# Tuning an antibody against a bacterial plasmid stabilization protein

The target, a bacterial plasmid stabilization system protein: MKLLVDPEALVEARNAAFYEDSQPGLGKAFLASVEVATEEIVRHPLMWRRIKGRFRRYLIPRFPYGLIYAIHENTIYVAAVMHLKRKPGYWIARTRRSLS

The starting antibody Fv: VH: EVQLVESGGGLVQPGGSLRLSCAASGLTVSDYFMRWVRQAPGKGLEWVSLINSRGYIYYADSVKGRFIISRHNSKNILYLQMNSLRAEDTAVYFCARSDLLGGIDVWGQGTAVTVSA VL: DIQLTQSPSFLSASVGDRVTITCRASQGVDDALAWYQQKPGRAPKLLIYAADNLESGVPSRFSGSGSGTVFTLTISSLQPEDFATYYCQQSLSIPSTFGQGTKLEIK

The two are predicted to dock like this:
């Protein structure tokens, strides 16, 4: 399967890393954990539980964030890097737009 | 507004070749999951081929090695090159798009392909 | 490949009736299930996407439900223009298979 990351999910990852980097090294550790998470999702796309419709959540270890993703026609779409205190579903609007 | 128009269908003998074209207006073909779906006379819908927004290409097993999907981004045209045609390829061929997680919301009118001796 | 089996294959009903068509997948497809209406000689028209979302411009008498392996399309009060063949389609994995269709006849 091939990975596609929503531009706003990339922004969320950068913002989370910047916030975590207020403690030395945590921003880099967070981004490394996001990379591991995407590799795990690509290897085992159906392993994590659905949280809303077709969307699944990979909980990032030791950080209060999850990767929100879905599977569509052999594509893994990462819709969000979501802080766990946010209400699920805000990313659904992202699926209704052009990818360019 | 948003429109897909197929052309290039016709009568062809078994073993022959045909190229279908799909001209798009009101959308950019490289932004969407673009596909061909066919329907044999009196039969259901059959998925044939997909080119996704990242340029990855997939085929149904029944057409692998014989059909080639492609797109010309500056002309905004989707193509289906059909080679080594067989009688079972006789169908109306639809060009269609979907967004990322939606259904197939835009369909062309279809172009008829008949493969017979 | 994920097979989709629709039931019934043929249905006859009167104007005003409530109609339910079922689509069963051979494997789980999350909510990646769409419903289409097709009239003779025309391209299919999207009715429902992501199991239960009504496409813009589709009458509210159409609704979808289900997740995983079993899905339904419901028409709450049949109208004369609803005579057509209905297809489900899964879009979780390639090939994005269609059901065999359900032909709906209106009395």
């Amino acid at each position: 399967m091939k990975l596609l990351v929503d531009p706003e999910a990339l922004v969320e990852a950068r913002n989370a890393a910047f916030y975590e980097d207020s403690q030395p090294g945590l921003g880099k550790a967070f981004l490394a954990s996001v990379e591991v998470a995407t590799e795990e999702i690509v290897r085992h796309p159906l392993m994590w539980r659905r949280i809303k419709g077709r969307f699944r959540r990979y909980l990032i270890p030791r950080f209060p964030y999850g990767l929100i993703y879905a599977i569509h026609e052999n594509t893994i779409y990462v819709a969000a890097v979501m802080h766990l205190k946010r209400k699920p579903g805000y990313w659904i609007a992202r699926t209704r737009r052009s990818l360019s | 507004e948003v429109q897909l128009v197929e052309s290039g269908g016709g009568l062809v003998q078994p073993g022959g070749s045909l190229r279908l074209s799909c001209a798009a207006s009101g959308l950019t073909v490289s932004d969407y999951f673009m596909r061909w779906v066919r329907q044999a006379p009196g039969k259901g819908l059959e998925w044939v081929s997909l080119i996704n927004s990242r340029g990855y290409i997939y085929y149904a097993d029944s057409v692998k090695g014989r059909f080639i999907i492609s797109r010309h981004n500056s002309k905004n045209i989707l193509y289906l090159q059909m080679n080594s045609l067989r009688a079972e390829d006789t169908a109306v061929y639809f060009c269609a798009r979907s967004d990322l997680l939606g259904g197939i919301d835009v369909w062309g009118q279809g172009t008829a392909v008949t493969v017979s001796a | 490949d994920i097979q989709l089996t629709q039931s019934p294959s043929f249905l006859s009903a009167s104007v005003g009736d409530r109609v339910t068509i079922t689509c069963r997948a051979s494997q789980g497809v999350d909510d990646a299930l769409a419903w289409y209406q097709q009239k003779p000689g025309r391209a299919p028209k999207l009715l429902i996407y992501a199991a239960d979302n009504l496409e813009s411009g589709v009458p509210s008498r159409f609704s979808g439900s289900g997740s995983g392996t079993v899905f339904t399309l419901t028409i709450s009060s049949l109208q004369p223009e609803d005579f057509a063949t209905y297809y489900c389609q899964q879009s979780l994995s390639i090939p994005s298979t269609f059901g065999q269709g359900t032909k709906l006849e209106i009395k």

The site spans target strands carrying Lys2, Leu4, Arg56, Ile71 and His72, and loops carrying Arg50, Arg54, Glu73 and Asn74. Residues are numbered sequentially along each chain.

All structures and binding outcomes here are computed, not measured. Each step mutates the parent, the best design so far.

## 1. Heavy-chain F33E + R35F

Phe33 rests on target His72, and Arg35 forms a salt bridge with target Glu73. What do these mutations do to the predicted strength of the complex?

They weaken it greatly, leaving no reliable pose. Removing a positive partner for Glu73 while adding an acid nearby probably makes the region inhospitable.

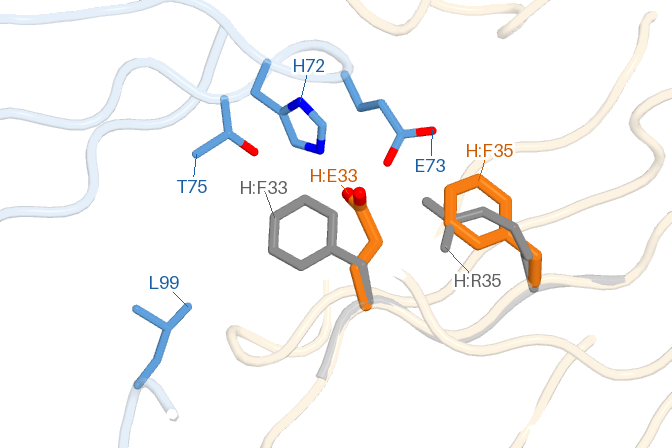
Heavy-chain F33E + R35F overlaid on the parent's pose near target His72 and Glu73, with old side chains gray, new ones orange and target residues blue. Throughout, dashed lines are the polar contacts of just the one model drawn; the text follows the consensus of the predictions, so the two can differ.

## 2. Heavy-chain R35P + light-chain A32V

Arg35 pairs with target Glu73, and Ala32 grazes target Arg54. What is the expected affinity change?

A large decrease, with no dependable placement. Proline cannot hydrogen-bond to Glu73 and may distort the backbone, though valine could share the blame.

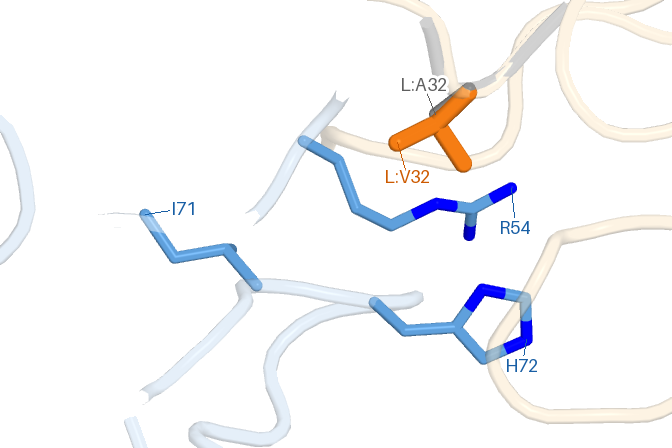
Light-chain A32V overlaid on the parent's pose near target Arg54, Ile71 and His72.

## 3. Heavy-chain Y56D + D99E

Tyr56 lies against target Lys2, while Asp99 brushes target Thr95 and Arg96. If this variant were made, would it lose grip?

No, its predicted grip tightens, and it becomes the parent. Asp56 still meets Lys2, and Glu99 lightly touches target His72 and Thr95. An acid plausibly suits the lysine, but no salt bridge appears and neither mutation is tested alone.

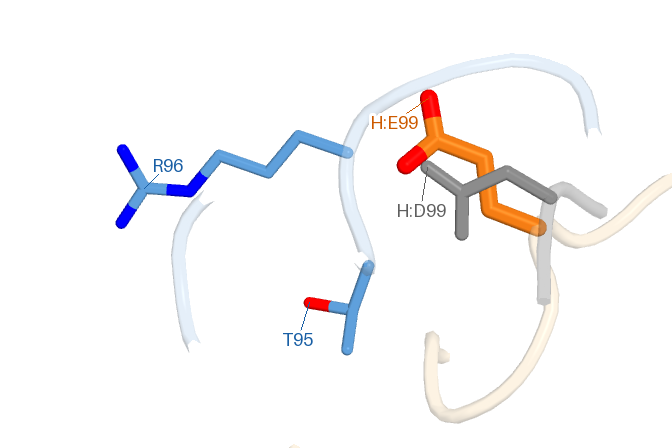
Heavy-chain D99E with target Thr95 and Arg96.

## 4. Light-chain A50S

Ala50 has no lasting target contact. Is the serine variant predicted to bind more tightly than the parent?

Yes, and it is carried forward. Ser50 grazes target Arg54, while light-chain Asp31 gains a salt bridge and Ser67 a hydrogen bond, both with target Arg50. A small polar group may suit this arginine-rich surface.

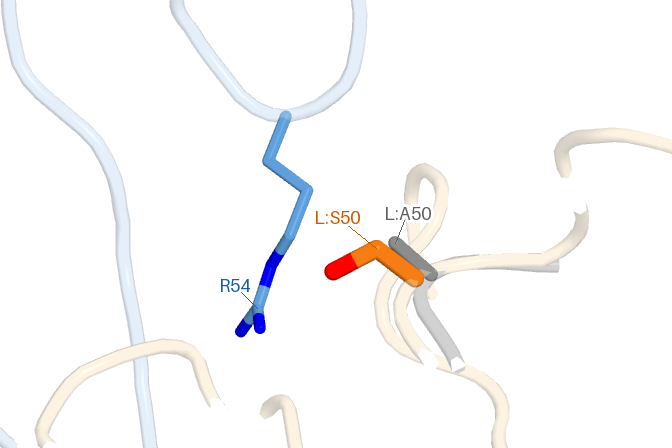
Light-chain A50S beside target Arg54.

## 5. Heavy-chain D56G + light-chain I94D

Asp56 touches target Lys2. Ile94 packs against target Glu73 and Asn74, its backbone hydrogen-bonding to the latter. How does the modelled complex respond?

It weakens sharply, and no convincing pose emerges. Asp94 likely repels Glu73, while glycine offers Lys2 no side chain.

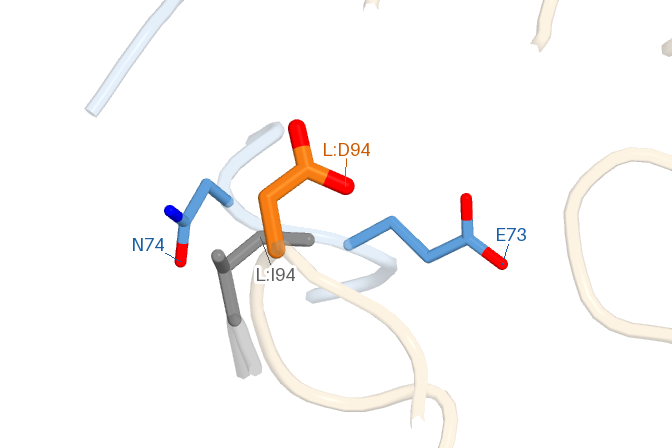
Light-chain I94D near target Glu73 and Asn74.

## 6. Light-chain D30K

Asp30 forms salt bridges with target Arg50 and Arg56. What affinity change is expected from lysine?

A steep decrease, without a trustworthy pose. The reversed charge presumably turns attraction to these arginines into repulsion.

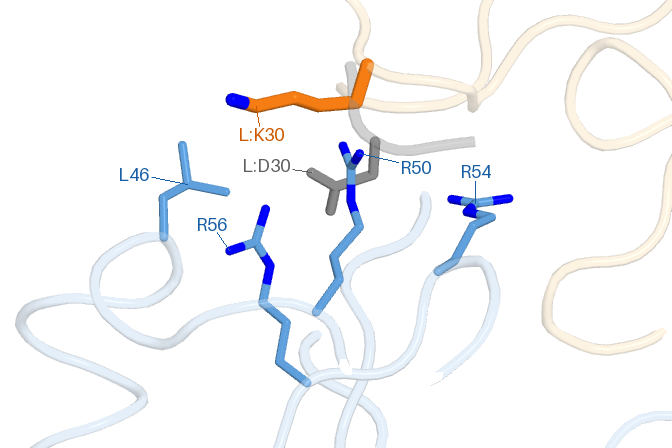
Light-chain D30K among target Leu46, Arg50, Arg54 and Arg56.

## 7. Heavy-chain R35Y + N52D

Arg35 pairs with target Glu73, and Asn52 just reaches target Thr75. Would this variant lose grip?

Yes, its predicted grip loosens drastically, and its position is uncertain. Dropping a positive charge while adding a negative one may disfavor the approach to Glu73.

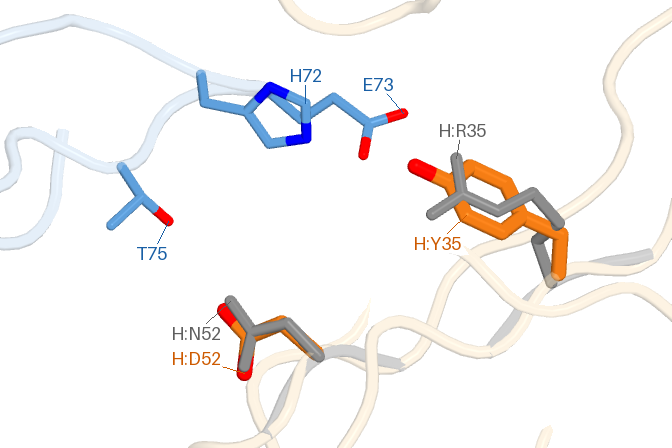
Heavy-chain R35Y + N52D overlaid on the parent's pose near target His72, Glu73 and Thr75.

## 8. Heavy-chain S98G

Ser98 lightly touches target His72 and Glu73. Does glycine give tighter predicted binding than the parent?

No, binding is weaker. Gly98 has no stable target contact, and light-chain Asp31 loses its bridge to target Arg50. Serine may fill a small space or steady its loop.

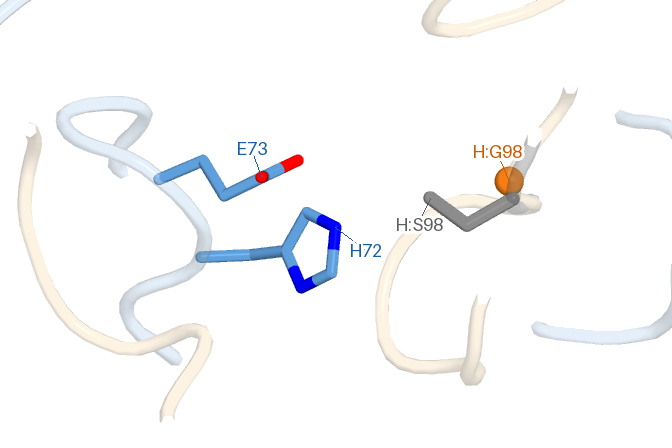
Heavy-chain S98G beside target His72 and Glu73.

## 9. Heavy-chain Y32V + light-chain S91I

Tyr32 makes no steady contact, while Ser91 sits against target Glu73, hydrogen-bonded backbone to backbone. What happens to the computed strength of the complex?

Nothing notable, so the parent stays. Val32 grazes target Leu99. Ile91 packs against target Arg54 and His72 and keeps the backbone bond, which may matter more than its side chain.

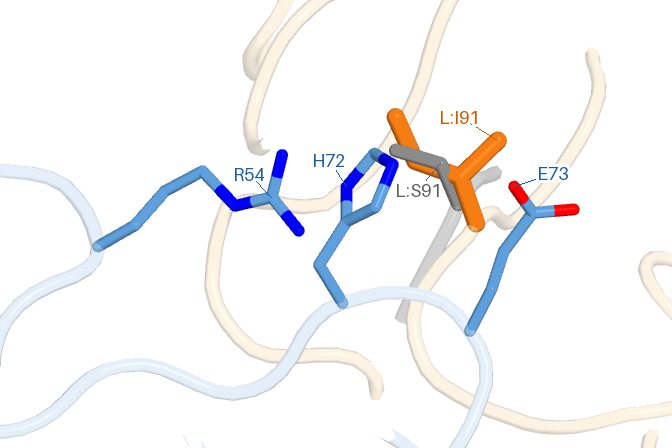
Light-chain S91I with target Arg54, His72 and Glu73.

## 10. Heavy-chain R35Y + S53H

Arg35 pairs with target Glu73, and Ser53 brushes target Leu99. What is the expected affinity change?

None to speak of. Tyr35 packs against Glu73 and hydrogen-bonds to it, while His53 skims target Leu4. A hydroxyl can apparently replace the salt bridge, which casts suspicion on N52D, or its pairing with tyrosine, in step 7.

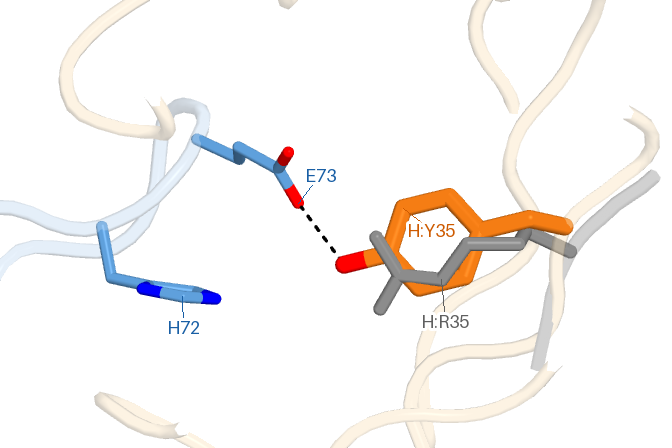
Heavy-chain R35Y with target His72 and Glu73.

## 11. Heavy-chain R54K + light-chain D30N

Heavy-chain Arg54 hydrogen-bonds to the backbone of target Leu3, and Asp30 pairs with target Arg50 and Arg56. Would the variant's grip suffer?

Yes, the predicted loss is large. Lys54 keeps the Leu3 bond and packs against target Leu4. Asn30 still touches Arg50 and hydrogen-bonds to Arg56, but the salt bridges are gone. Given step 6, the missing charge is the likelier cause.

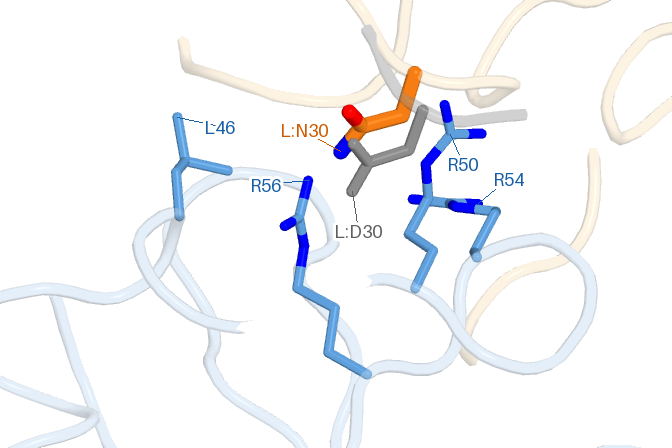
Light-chain D30N among target Leu46, Arg50, Arg54 and Arg56.

## 12. Heavy-chain S98R

Ser98 sits at the edge of target His72 and Glu73. Is arginine predicted to bind more tightly?

No, binding is far weaker, although Arg98 packs against both and forms a salt bridge with Glu73. Heavy-chain Phe33, Tyr58 and Leu100 lose their packing on target Glu73, Asn74 and His72, respectively, suggesting that the long side chain crowds the interface.

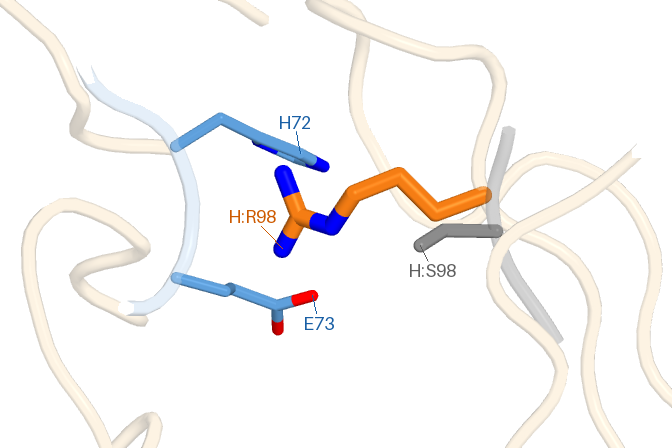
Heavy-chain S98R against target His72 and Glu73.

## 13. Heavy-chain Y32N + L50I

Tyr32 has no persistent contact, and Leu50 rests on target Glu73. What do these mutations do to predicted binding strength?

Very little, and neither is kept. Asn32 stays clear of the target, and Ile50 only grazes Glu73. Light-chain Asp30 loses its bridge to target Arg50 while light-chain Ser50 settles against target Arg54, changes that may offset each other.

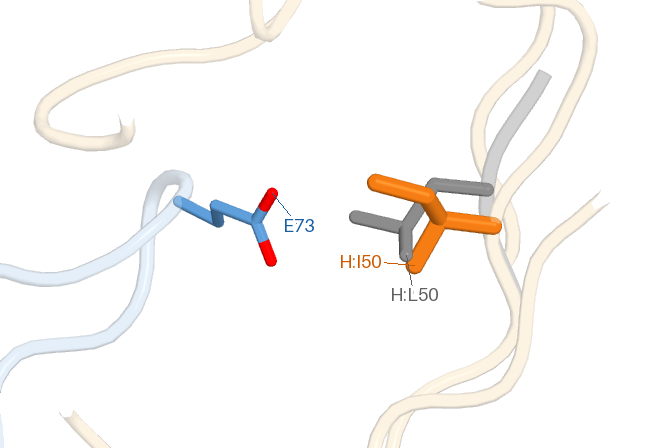
Heavy-chain L50I beside target Glu73.

## 14. Light-chain L92R + I94N

Leu92 packs against target Ile71 and shares a backbone hydrogen bond with target Glu73. Ile94 covers Glu73 and target Asn74. How is affinity expected to change?

It falls steeply, with no credible pose. Both mutations trade nonpolar side chains for polar ones, probably spoiling this loop's packing.

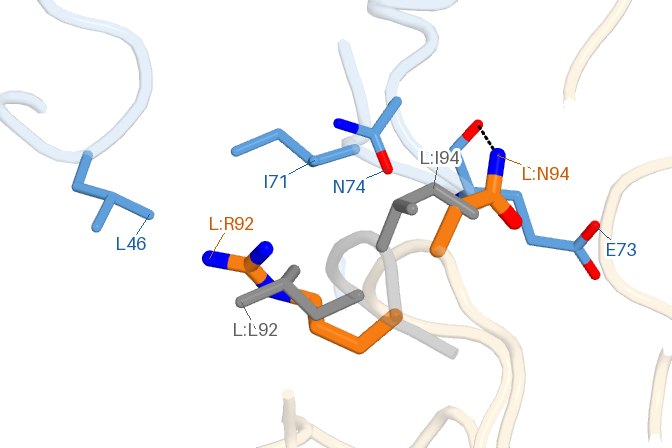
Light-chain L92R + I94N near target Leu46, Ile71, Glu73 and Asn74.

## 15. Heavy-chain R35Y + light-chain S91Y

Both old residues meet target Glu73, Arg35 by a salt bridge and Ser91 by packing and a backbone bond. Would this variant lose grip?

No, its predicted grip stays about the same, and the parent remains. Tyr35 again hydrogen-bonds to Glu73. Tyr91 keeps the backbone bond and spreads over target Arg54, His72 and Glu73, so bulk here seems tolerated without being rewarded.

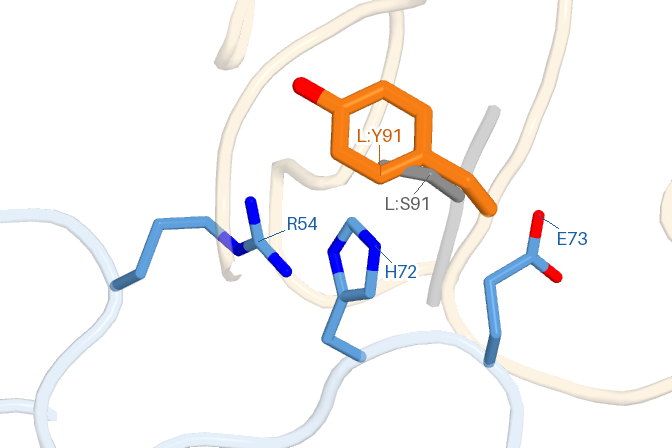
Light-chain S91Y with target Arg54, His72 and Glu73.

## 16. Light-chain D31L + I94V

Asp31 pairs with target Arg50 and touches target Gly53, while Ile94 lies against target Glu73 and Asn74. Is this variant predicted to bind more tightly than the parent?

Yes, and it becomes the new parent. Leu31 packs against target Arg50 and Arg54, Val94 preserves isoleucine's contacts, and heavy-chain Asn52 gains a hydrogen bond to target Thr75. Leucine may suit the arginines' hydrocarbon stems, though the credit cannot be divided between the mutations.

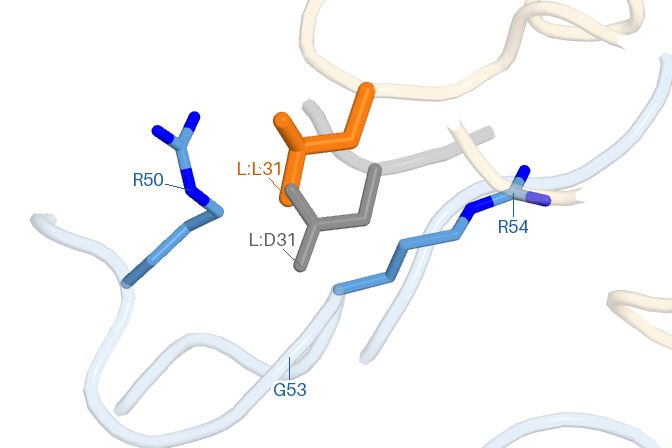
Light-chain D31L with target Arg50, Gly53 and Arg54.

## 17. Heavy-chain D105N

Asp105 has no stable target contact. What does asparagine do to the modelled strength of the complex?

Nothing notable, so it is not kept. Asn105 makes no lasting contact either, which probably explains why the charge matters little.

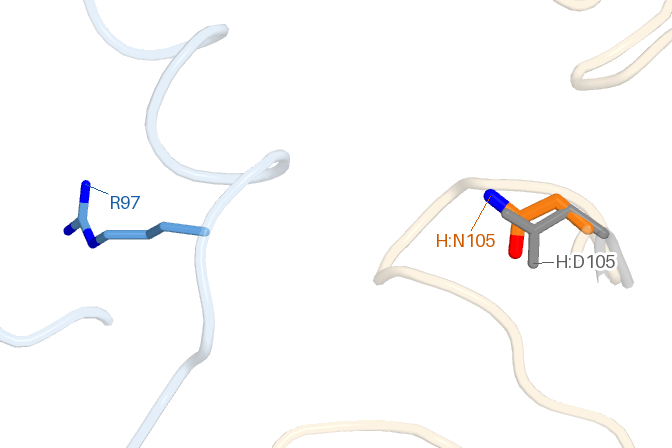
Heavy-chain D105N with target Arg97.

## What does this target want from a binder?

The best design overall comes from step 16: VH: EVQLVESGGGLVQPGGSLRLSCAASGLTVSDYFMRWVRQAPGKGLEWVSLINSRGDIYYADSVKGRFIISRHNSKNILYLQMNSLRAEDTAVYFCARSELLGGIDVWGQGTAVTVSA VL: DIQLTQSPSFLSASVGDRVTITCRASQGVDLALAWYQQKPGRAPKLLIYSADNLESGVPSRFSGSGSGTVFTLTISSLQPEDFATYYCQQSLSVPSTFGQGTKLEIK

It carries heavy-chain Y56D + D99E and light-chain D31L + A50S + I94V. Its predicted binding is far better than the starting antibody's, with moderate confidence in the interface.

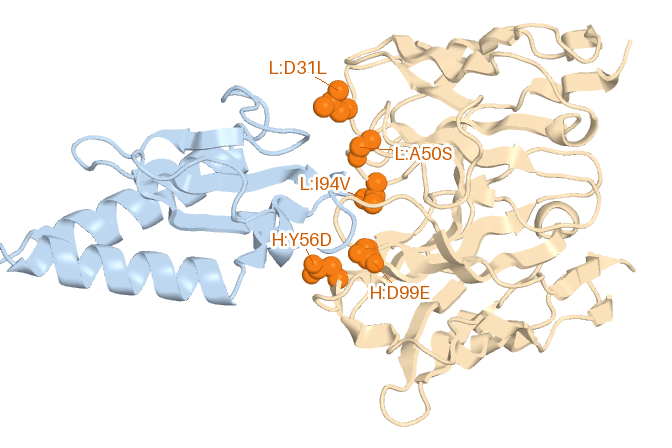
The final complex, with the target pale blue, the binder pale orange and side chains that differ from the start as orange spheres.

Around target Glu73, the predictions favor a hydrogen-bond donor at heavy-chain 35, either arginine or, in some combinations, tyrosine. They prefer serine to glycine or arginine at heavy-chain 98. Light-chain 91, 92 and 94 hold target Glu73 and Asn74 through backbone bonds, with varied side chains tolerated at 91 and nonpolar ones favored at 92 and 94. Heavy-chain Phe33, Leu100 and Leu101, present throughout the retained designs, cover target His72.

At the target's arginine patch, the predictions favor an acid at light-chain 30 and serine at light-chain 50, and accommodate leucine at light-chain 31. Aspartate at heavy-chain 56 appears compatible with target Lys2.

They argue against neutralizing or reversing the charge at light-chain 30, adding acids near target Glu73, and forcing a large side chain into heavy-chain 98, even when it gains a salt bridge.